Interviewer: The target is a cupin domain-containing protein from Eubacteriales: MNCEKCAEQRDYGMNPYVVNAEQCTIQNRNYRRAVWTGCYLQMTVMSISACEETGPEFHKDMDQYIRVEQGNAIVKVGRRRKCMDLQESMCRGDAVFVPSGNWHNIINIGKIPLKLSVIYAPPHYRKGTVNQTKTDDLHR

The starting binder is an antibody Fv, numbered sequentially along each chain: VH: QVQLQESGPGLVKPSETLSLTCAVSGYSDPSHIVFGWIRQPPGKGLEWIGSIFYSGEAKYNPSLKSRVTISVDTSKNQFSLKLSSVTAADTAVYYCAGLDLLDTAKENWGQGTLVTVSS VL: QSVLTQPPSVSAAPGQKVTISCSGSSSNIGSKDVSWYQQLPGTAPKKLIYDDELRASGIPDRFSGSKSGTSATLGITGLQTGDEADYYCGTWDKKRGFVFGGGTKLEIK

Structure prediction before any mutation:
């Protein structure tokens, strides 16, 4: 049974949408791309180059769900930027929940691009966001 | 406990390749460790040469990048340094080190090995 | 010279305190986390401080780190004769990779 194809370069938010989330995430070549943006949640997909990281990030008003679809990572989460108490490795199929008010960082420790699917609740990025590089993502 | 030990020739002729190995033991999961090479010319300060993830991906000091290769052999728990076209300026004590990405409070260094570049 | 500037030496008496400065730029200290290293005579360096202010494993609380703007400071209180060593700051630089300061020799009189 073949899985449904991933829609190219579109944010289908506000509409019902069936997607192969794994394939959509693995095929993404942008640092971040919004796949579906609704009123209450948003799915983005990310690609982090080998030996690169997101850097410490903080969101006071939203929760995140982050799932590894390809590659190997170290994730760090905590209430203080300088002392993130949770530090764990992640591989394909692993997910981390980052509650609001926590710092987090994700480091690609593999030799291939790290492919992540990320759910924000509520939405964080503008609908249809495409950030080709990490620098683009920092400026939004 | 964690141990890192440098080994290799202590004397290298000019224009040849300096080749060192760091034997690593005591890490329960080395896939979380970033390994590095650092050197110190006698009486001088520290210089970072490069670092390598267990995966084999490396970062290099841009001033040395054209001459440097760092690699890892996961079957032997060893990582290596090759520095080509050496001159007397490459005479230094060479250290290997490991940083645990799951516990950045821990960083382990080898004892260092002196490499002299001389005819 | 070194991208990160440290005084060549500092001195103090046992039991006193000392600070060692490390001056950089926006491309390194101003945007990246600073580490500090101790190198006792004839030995390999040992990390004292990471992430600007956090002590490495096993380092007593008389060692402290701080950062302001593009400058970082290592503080050592309750000086002991065993603290006589060279001290280096280190950090990532946006263009140069990892860089160390030139080192500061601490002399205990």
């Amino acid at each position: 049974m073949n899985c449904e194809k991933c829609a190219e370069q579109r944010d289908y938010g506000m509409n019902p949408y069936v997607v192969n989330a794994e394939q959509c995430t693995i095929q993404n070549r942008n640092y971040r791309r919004a796949v579906w943006t609704g009123c209450y949640l948003q799915m983005t997909v990310m690609s982090i180059s080998a030996c690169e990281e997101t850097g410490p990030e903080f969101h006071k008003d939203m929760d995140q769900y982050i799932r590894v679809e390809q590659g190997n990572a170290i994730v760090k989460v905590g209430r203080r930027r300088k002392c993130m108490d949770l530090q764990e490795s992640m591989c394909r199929g692993d997910a981390v929940f980052v509650p609001s008010g926590n710092w987090h960082n994700i480091i690609n420790i593999g030799k291939i691009p790290l492919k992540l699917s990320v759910i924000y609740a509520p939405p964080h990025y503008r609908k249809g966001t495409v950030n080709q590089t990490k620098t683009d993502d920092l400026h939004r | 406990q964690v141990q890192l030990q440098e080994s290799g020739p202590g004397l290298v002729k000019p224009s040849e390749t300096l080749s060192l190995t760091c034997a690593v033991s005591g890490y329960s999961d080395p896939s979380h460790i970033v390994f590095g090479w650092i050197r110190q010319p006698p009486g001088k300060g520290l210089e970072w040469i490069g670092s390598i993830f267990y995966s084999g991906e490396a970062k290099y000091n841009p001033s040395l990048k054209s001459r440097v290769t760092i690699s890892v052999d996961t079957s032997k728990n060893q990582f290596s340094l090759k520095l080509s076209s050496v001159t007397a300026a490459d005479t230094a004590v060479y250290y290997c080190a490991g940083l645990d990405l799951l516990d950045t409070a821990k960083e382990n260094w080898g004892q260092g090995t002196l490499v002299t570049v001389s005819s | 010279q070194s991208v990160l500037t440290q005084p060549p030496s500092v001195s103090a008496a046992p039991g006193q305190k000392v600070t060692i400065s490390c001056s950089g730029s926006s491309s390194n200290i101003g945007s990246k986390d600073v580490s500090w290293y101790q190198q006792l005579p004839g030995t390999a360096p040992k990390k004292l401080i990471y992430d600007d202010e956090l002590r490495a494993s096993g380092i007593p609380d008389r060692f402290s780190g701080s950062k302001s703007g593009t400058s970082a400071t290592l503080g050592i209180t309750g000086l002991q004769t065993g603290d006589e060593a060279d001290y280096y700051c280190g950090t990532w630089d946006k263009k140069r990779g990892f860089v160390f300061g030139g080192g500061t020799k601490l002399e205990i009189k």

Which site are we considering?

Designer: A target surface with Ile74, Lys76, Gln87, Glu88, Ser89 and Asn108 on strands, and Cys51, Glu52, Arg81, Lys82 and Ile109 to Lys111 in loops. All structures and binding outcomes here are computed, with no experiment behind them. The starting antibody has no reliable placement on the target.

Interviewer: Does heavy-chain Phe53Arg + Thr104Ser, with light-chain Asp51Glu + Asp52Glu, weaken or strengthen binding?

Designer: It weakens predicted binding. CDR-H2 trades a ring for a charge, CDR-H3 loses a methyl and the CDR-L2 acids lengthen, but neither version docks convincingly, so contacts cannot say why.

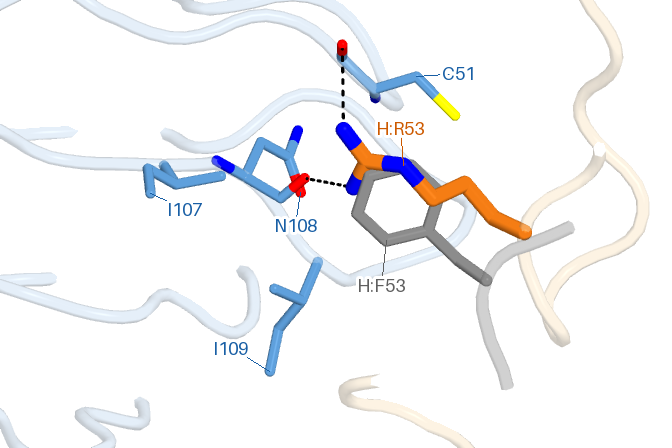
Heavy-chain Phe53Arg near target Cys51 and Ile109, with the old side chain gray, the new one orange and target residues blue. The close-ups each come from a single predicted structure, whose polar contacts are dashed; the text goes by what most predictions agree on, which may be fewer bonds.

Interviewer: Is heavy-chain Phe53Thr + Ser55Val + Leu102Val, with light-chain Leu54Phe, a stronger binder than the running best?

Designer: No, it is predicted to be weaker. CDR-H2 and CDR-H3 gain short, branched side chains and CDR-L2 a ring, with the placement still uncertain.

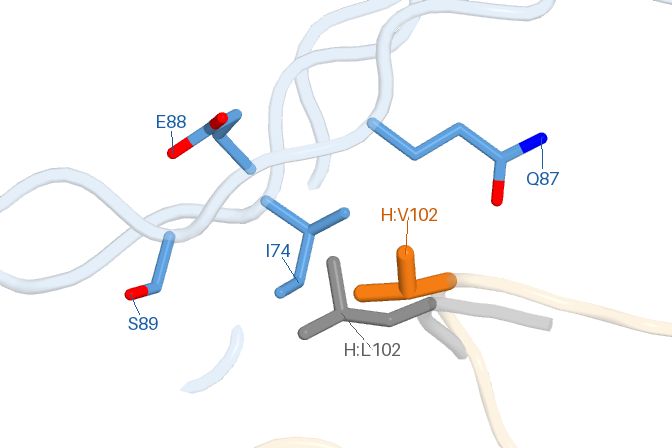
Heavy-chain Leu102Val with target Ile74, Gln87, Glu88 and Ser89.

Interviewer: Does heavy-chain Thr104Ile improve binding, or is it a liability?

Designer: It's a predicted liability. This CDR-H3 position loses its hydroxyl and becomes greasier, but no trustworthy interface emerges to explain the drop.

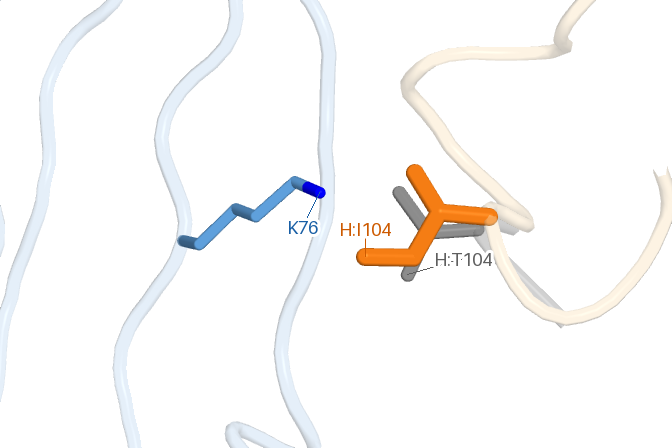
Heavy-chain Thr104Ile with target Lys76.

Interviewer: How does heavy-chain Phe53Gln, with light-chain Asp33Glu + Asp51Trp + Glu53Trp, stack up against the running best?

Designer: Behind it, as modelled. Bulky tryptophans replace CDR-L2 acids, the CDR-L1 acid lengthens and CDR-H2 loses a ring, without settling the pose.

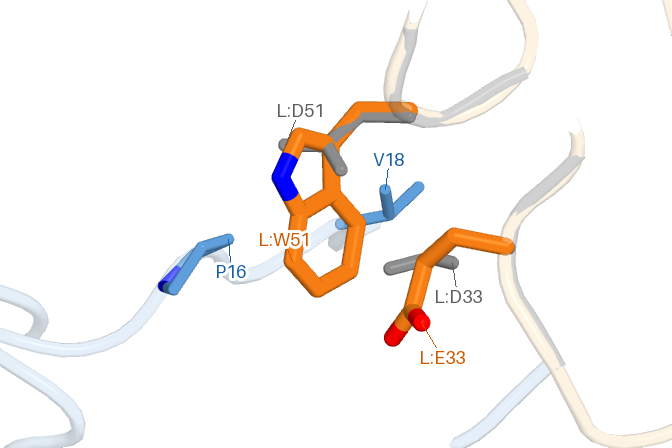
Light-chain Asp51Trp + Asp33Glu with target Pro16 and Val18, the old binder laid onto the new pose.

Interviewer: Following light-chain Asp33Tyr, how does the binder compare?

Designer: It is expected to bind worse. A CDR-L1 charge gives way to an aromatic ring, and there are no dependable contacts before or after.

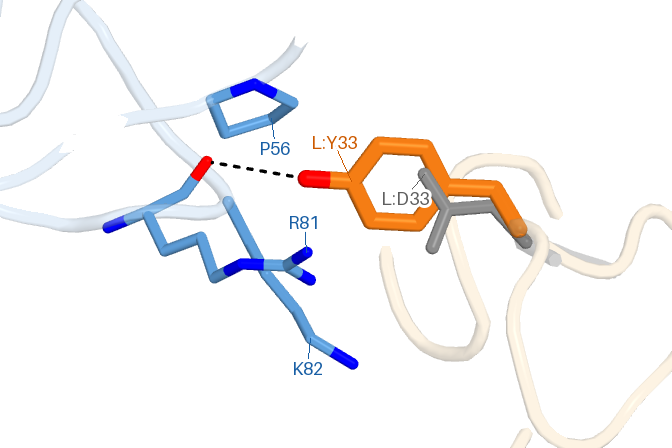
Light-chain Asp33Tyr with target Pro56, Arg81 and Lys82.

Interviewer: Is heavy-chain Ser31Trp + His32Met + Ser55His + Leu101Gln favourable or unfavourable?

Designer: Unfavourable, by prediction. All three heavy-chain loops change, yet the docking remains too uncertain to offer a reason. The starting design stays the running best.

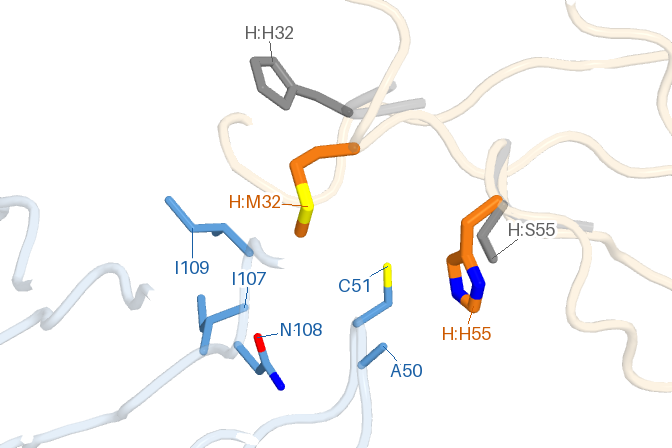
Heavy-chain His32Met + Ser55His near target Cys51 and Ile109, the old binder laid onto the new pose.

Interviewer: Does heavy-chain Tyr54Ala + Leu102Phe + Thr104Ile, with light-chain Asp51Tyr, weaken or strengthen binding?

Designer: It greatly strengthens predicted binding and becomes the running best, now with a defined pose. Heavy-chain Phe102 lies against target Ile74, Gln87 and Glu88. Light-chain Tyr51 rests on target Lys82 and makes a backbone hydrogen bond with it. Rings plausibly suit the hydrocarbon parts of these side chains. Heavy-chain Ala54 has no lasting contact, and Ile104, unhelpful alone earlier, only grazes target Lys76. No single mutation can take the credit.

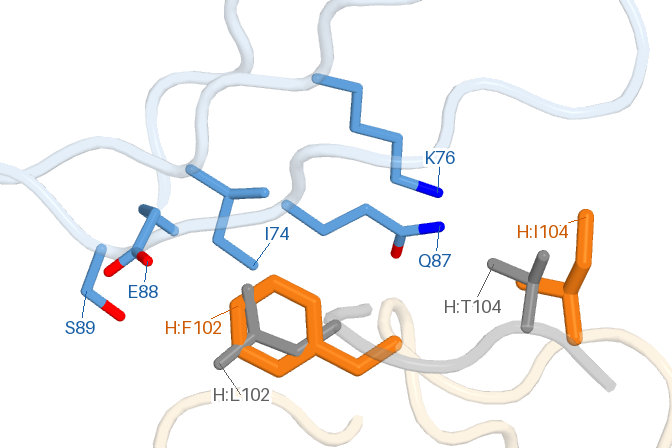
Heavy-chain Leu102Phe + Thr104Ile with target Ile74, Lys76, Gln87 and Glu88.

Interviewer: Is heavy-chain Ser31Gly + Phe53Tyr + Leu101Ile, with light-chain Asp33Ser, a stronger binder?

Designer: No, far weaker in the prediction, and the pose becomes unreliable. In the running best, heavy-chain Ser31 brushes target Ile109, Phe53 covers target Cys51 and Ile109, and Leu101 meets target Ile74 while making a backbone hydrogen bond with target Lys76. Light-chain Asp33 forms a salt bridge with target Arg81. Losing that charge or reshaping the hydrophobic contacts could be responsible.

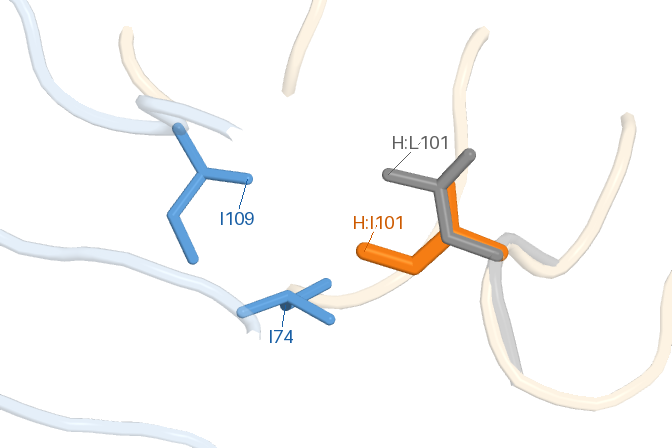
Heavy-chain Leu101Ile with target Ile74 and Ile109, the variant laid onto the earlier pose.

Interviewer: Does heavy-chain Asp29Asn + Pro30Leu + His32Thr, with light-chain Lys95Ser, improve binding, or is it a liability?

Designer: It improves computed binding, and all four carry forward. In CDR-H1, Thr32 keeps the histidine's contact with target Ile74 but gives up its hydrogen bond to target Ser89. The other positions make no consistent target contact either way, so contacts don't explain the gain.

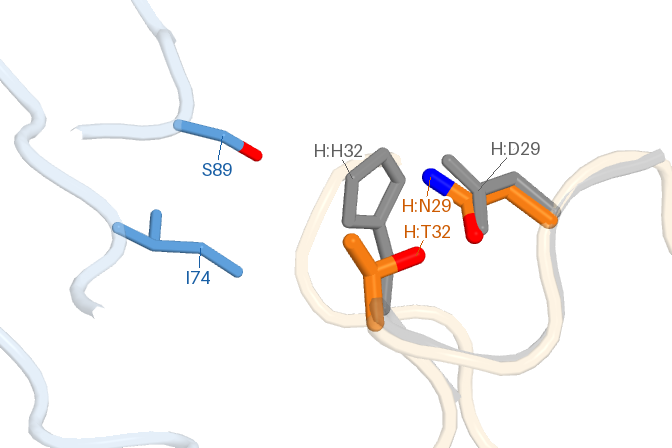
Heavy-chain His32Thr + Asp29Asn with target Ile74 and Ser89.

Interviewer: How does heavy-chain Glu57Ala stack up?

Designer: Far ahead in the prediction, making it the running best. The CDR-H2 glutamate lies against target Ala50 and Cys51, whereas alanine touches target Lys111, and nearby heavy-chain Ser55 gains a hydrogen bond to the backbone of target Ile109. Removing a long, charged side chain probably lets the loop seat better.

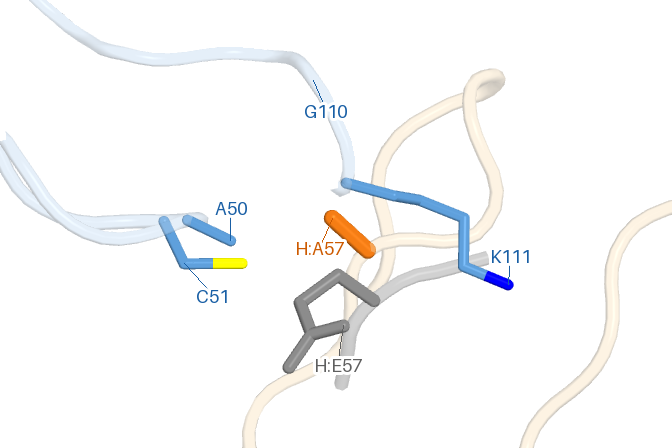
Heavy-chain Glu57Ala with target Ala50, Cys51, Gly110 and Lys111.

Interviewer: Following heavy-chain Ser55Asn + Gly56Thr + Ile104Leu, with light-chain Tyr51Arg, how does the binder compare?

Designer: It is modelled to bind far worse, with no settled pose. Larger residues may crowd CDR-H2, where Ser55 bonds to target Ile109 and Gly56 skims target Lys111. Light-chain Arg51 replaces the ring on target Lys82 with a like charge, which may repel it. Heavy-chain Ile104 has only a marginal contact to lose.

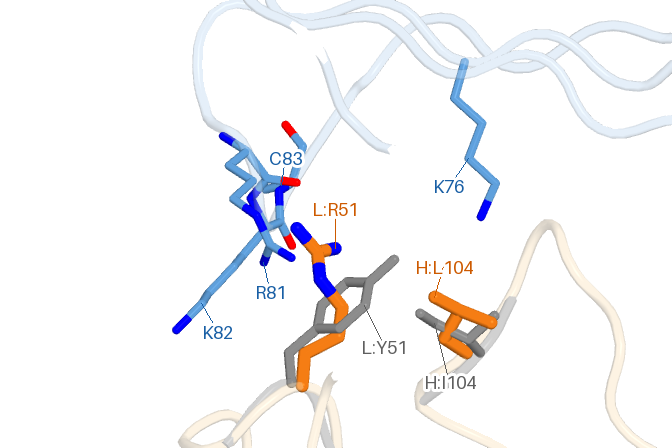
Light-chain Tyr51Arg and heavy-chain Ile104Leu with target Lys76, Arg81 and Lys82, the variant laid onto the earlier pose.

Interviewer: Is heavy-chain Thr32Tyr + Leu101Phe + Ile104Phe, with light-chain Tyr51Ser, favourable or unfavourable?

Designer: Strongly unfavourable, as computed. Heavy-chain Tyr32 and Phe101 keep the old contacts, adding a hydrogen bond to target Ser89 and contact with target Ile107, respectively, while Phe104 still just grazes target Lys76. But light-chain Ser51 retains only the backbone hydrogen bond with target Lys82, and light-chain Glu53 loses its salt bridge to that lysine. Light-chain Lys32 also approaches target Lys134, a like charge. These costs seem to outweigh the added contacts.

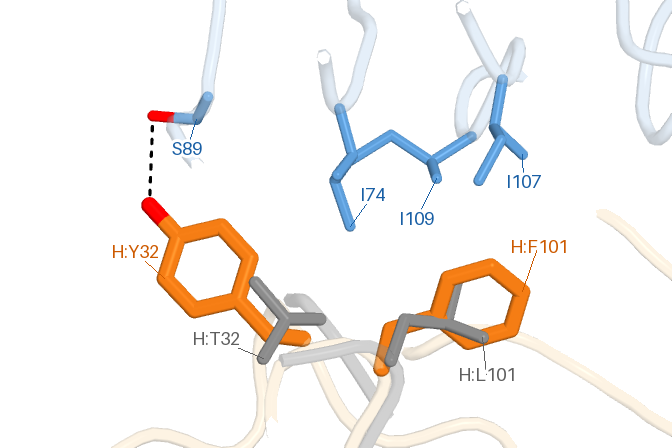
Heavy-chain Leu101Phe + Thr32Tyr with target Ile74, Ser89, Ile107 and Ile109.

Interviewer: Does heavy-chain Ser31Asp + Ser55Met + Gly56Asp, with light-chain Asp52Ser, weaken or strengthen binding?

Designer: It sharply weakens predicted binding and leaves the placement uncertain. Heavy-chain Met55 lacks serine's hydroxyl, and heavy-chain acids arrive beside target Ile109 and Lys111. Light-chain Ser52 cannot keep the aspartate's salt bridge to target Lys82. Any of these might contribute.

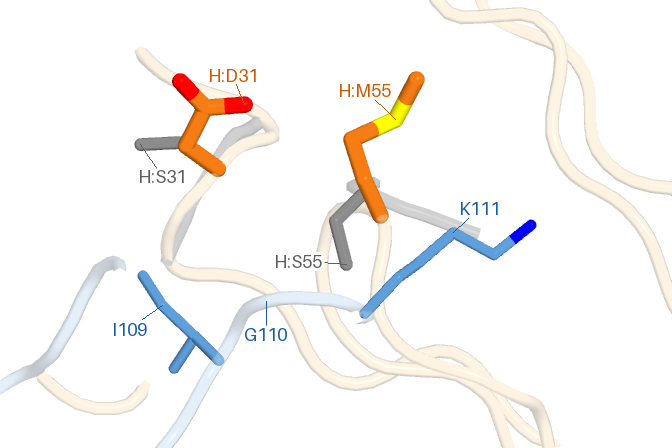
Heavy-chain Ser55Met + Ser31Asp with target Ile109, Gly110 and Lys111, the variant laid onto the earlier pose.

Interviewer: Is light-chain Asp52Trp a stronger binder than the running best?

Designer: No, it is predicted to be weaker. Tryptophan lies against target Arg81 and Lys82 but sacrifices the salt bridge to the latter. Light-chain Tyr51 also loses its backbone hydrogen bond, and heavy-chain Ser55 its contact with target Gly110. Charge pairing appears more useful here than bulk.

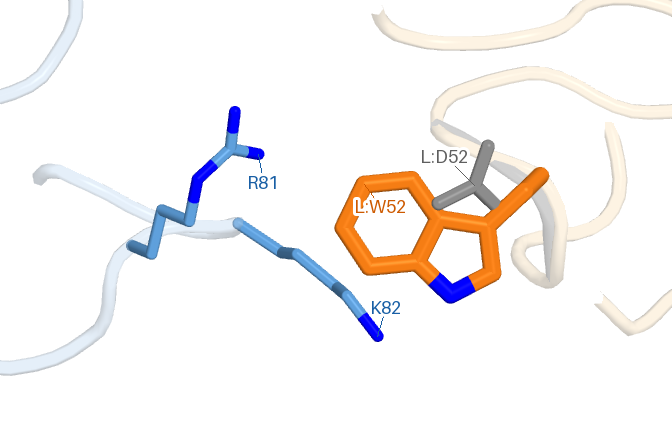
Light-chain Asp52Trp with target Arg81 and Lys82.

Interviewer: Which design is best overall?

Designer: The one carrying heavy-chain Asp29Asn + Pro30Leu + His32Thr + Tyr54Ala + Glu57Ala + Leu102Phe + Thr104Ile and light-chain Asp51Tyr + Lys95Ser. It has a confidently modelled interface and far better predicted binding than the start: VH: QVQLQESGPGLVKPSETLSLTCAVSGYSNLSTIVFGWIRQPPGKGLEWIGSIFASGAAKYNPSLKSRVTISVDTSKNQFSLKLSSVTAADTAVYYCAGLDLFDIAKENWGQGTLVTVSS VL: QSVLTQPPSVSAAPGQKVTISCSGSSSNIGSKDVSWYQQLPGTAPKKLIYYDELRASGIPDRFSGSKSGTSATLGITGLQTGDEADYYCGTWDKSRGFVFGGGTKLEIK

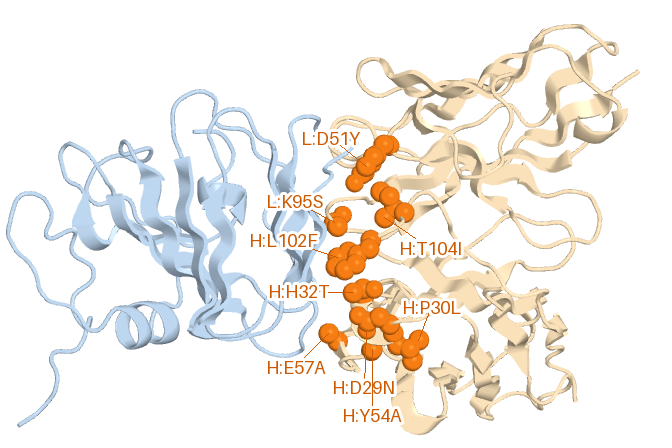
The final complex, target pale blue and binder pale orange, with side chains that differ from the start as orange spheres.

Interviewer: What does this target want from a binder?

Designer: The predictions favor nonpolar contact around target Ile74, from heavy-chain Thr32, Leu101 and Phe102, and across target Cys51 and Ile109, from heavy-chain Phe53. They favor small residues at heavy-chain 55 to 57 along target Ile109 to Lys111, with Ser55 supplying a hydrogen bond and alanine preferred to glutamate at 57.

They also favor complementary charges: heavy-chain Lys59 with target Glu52, light-chain Asp33 with target Arg81, and light-chain Asp52 and Glu53 with target Lys82, which light-chain Tyr51 and Leu54 also flank. They argue against trading away those acids, putting positive charge beside target Lys82 or enlarging the small CDR-H2 residues, though much of that evidence comes from combined mutations.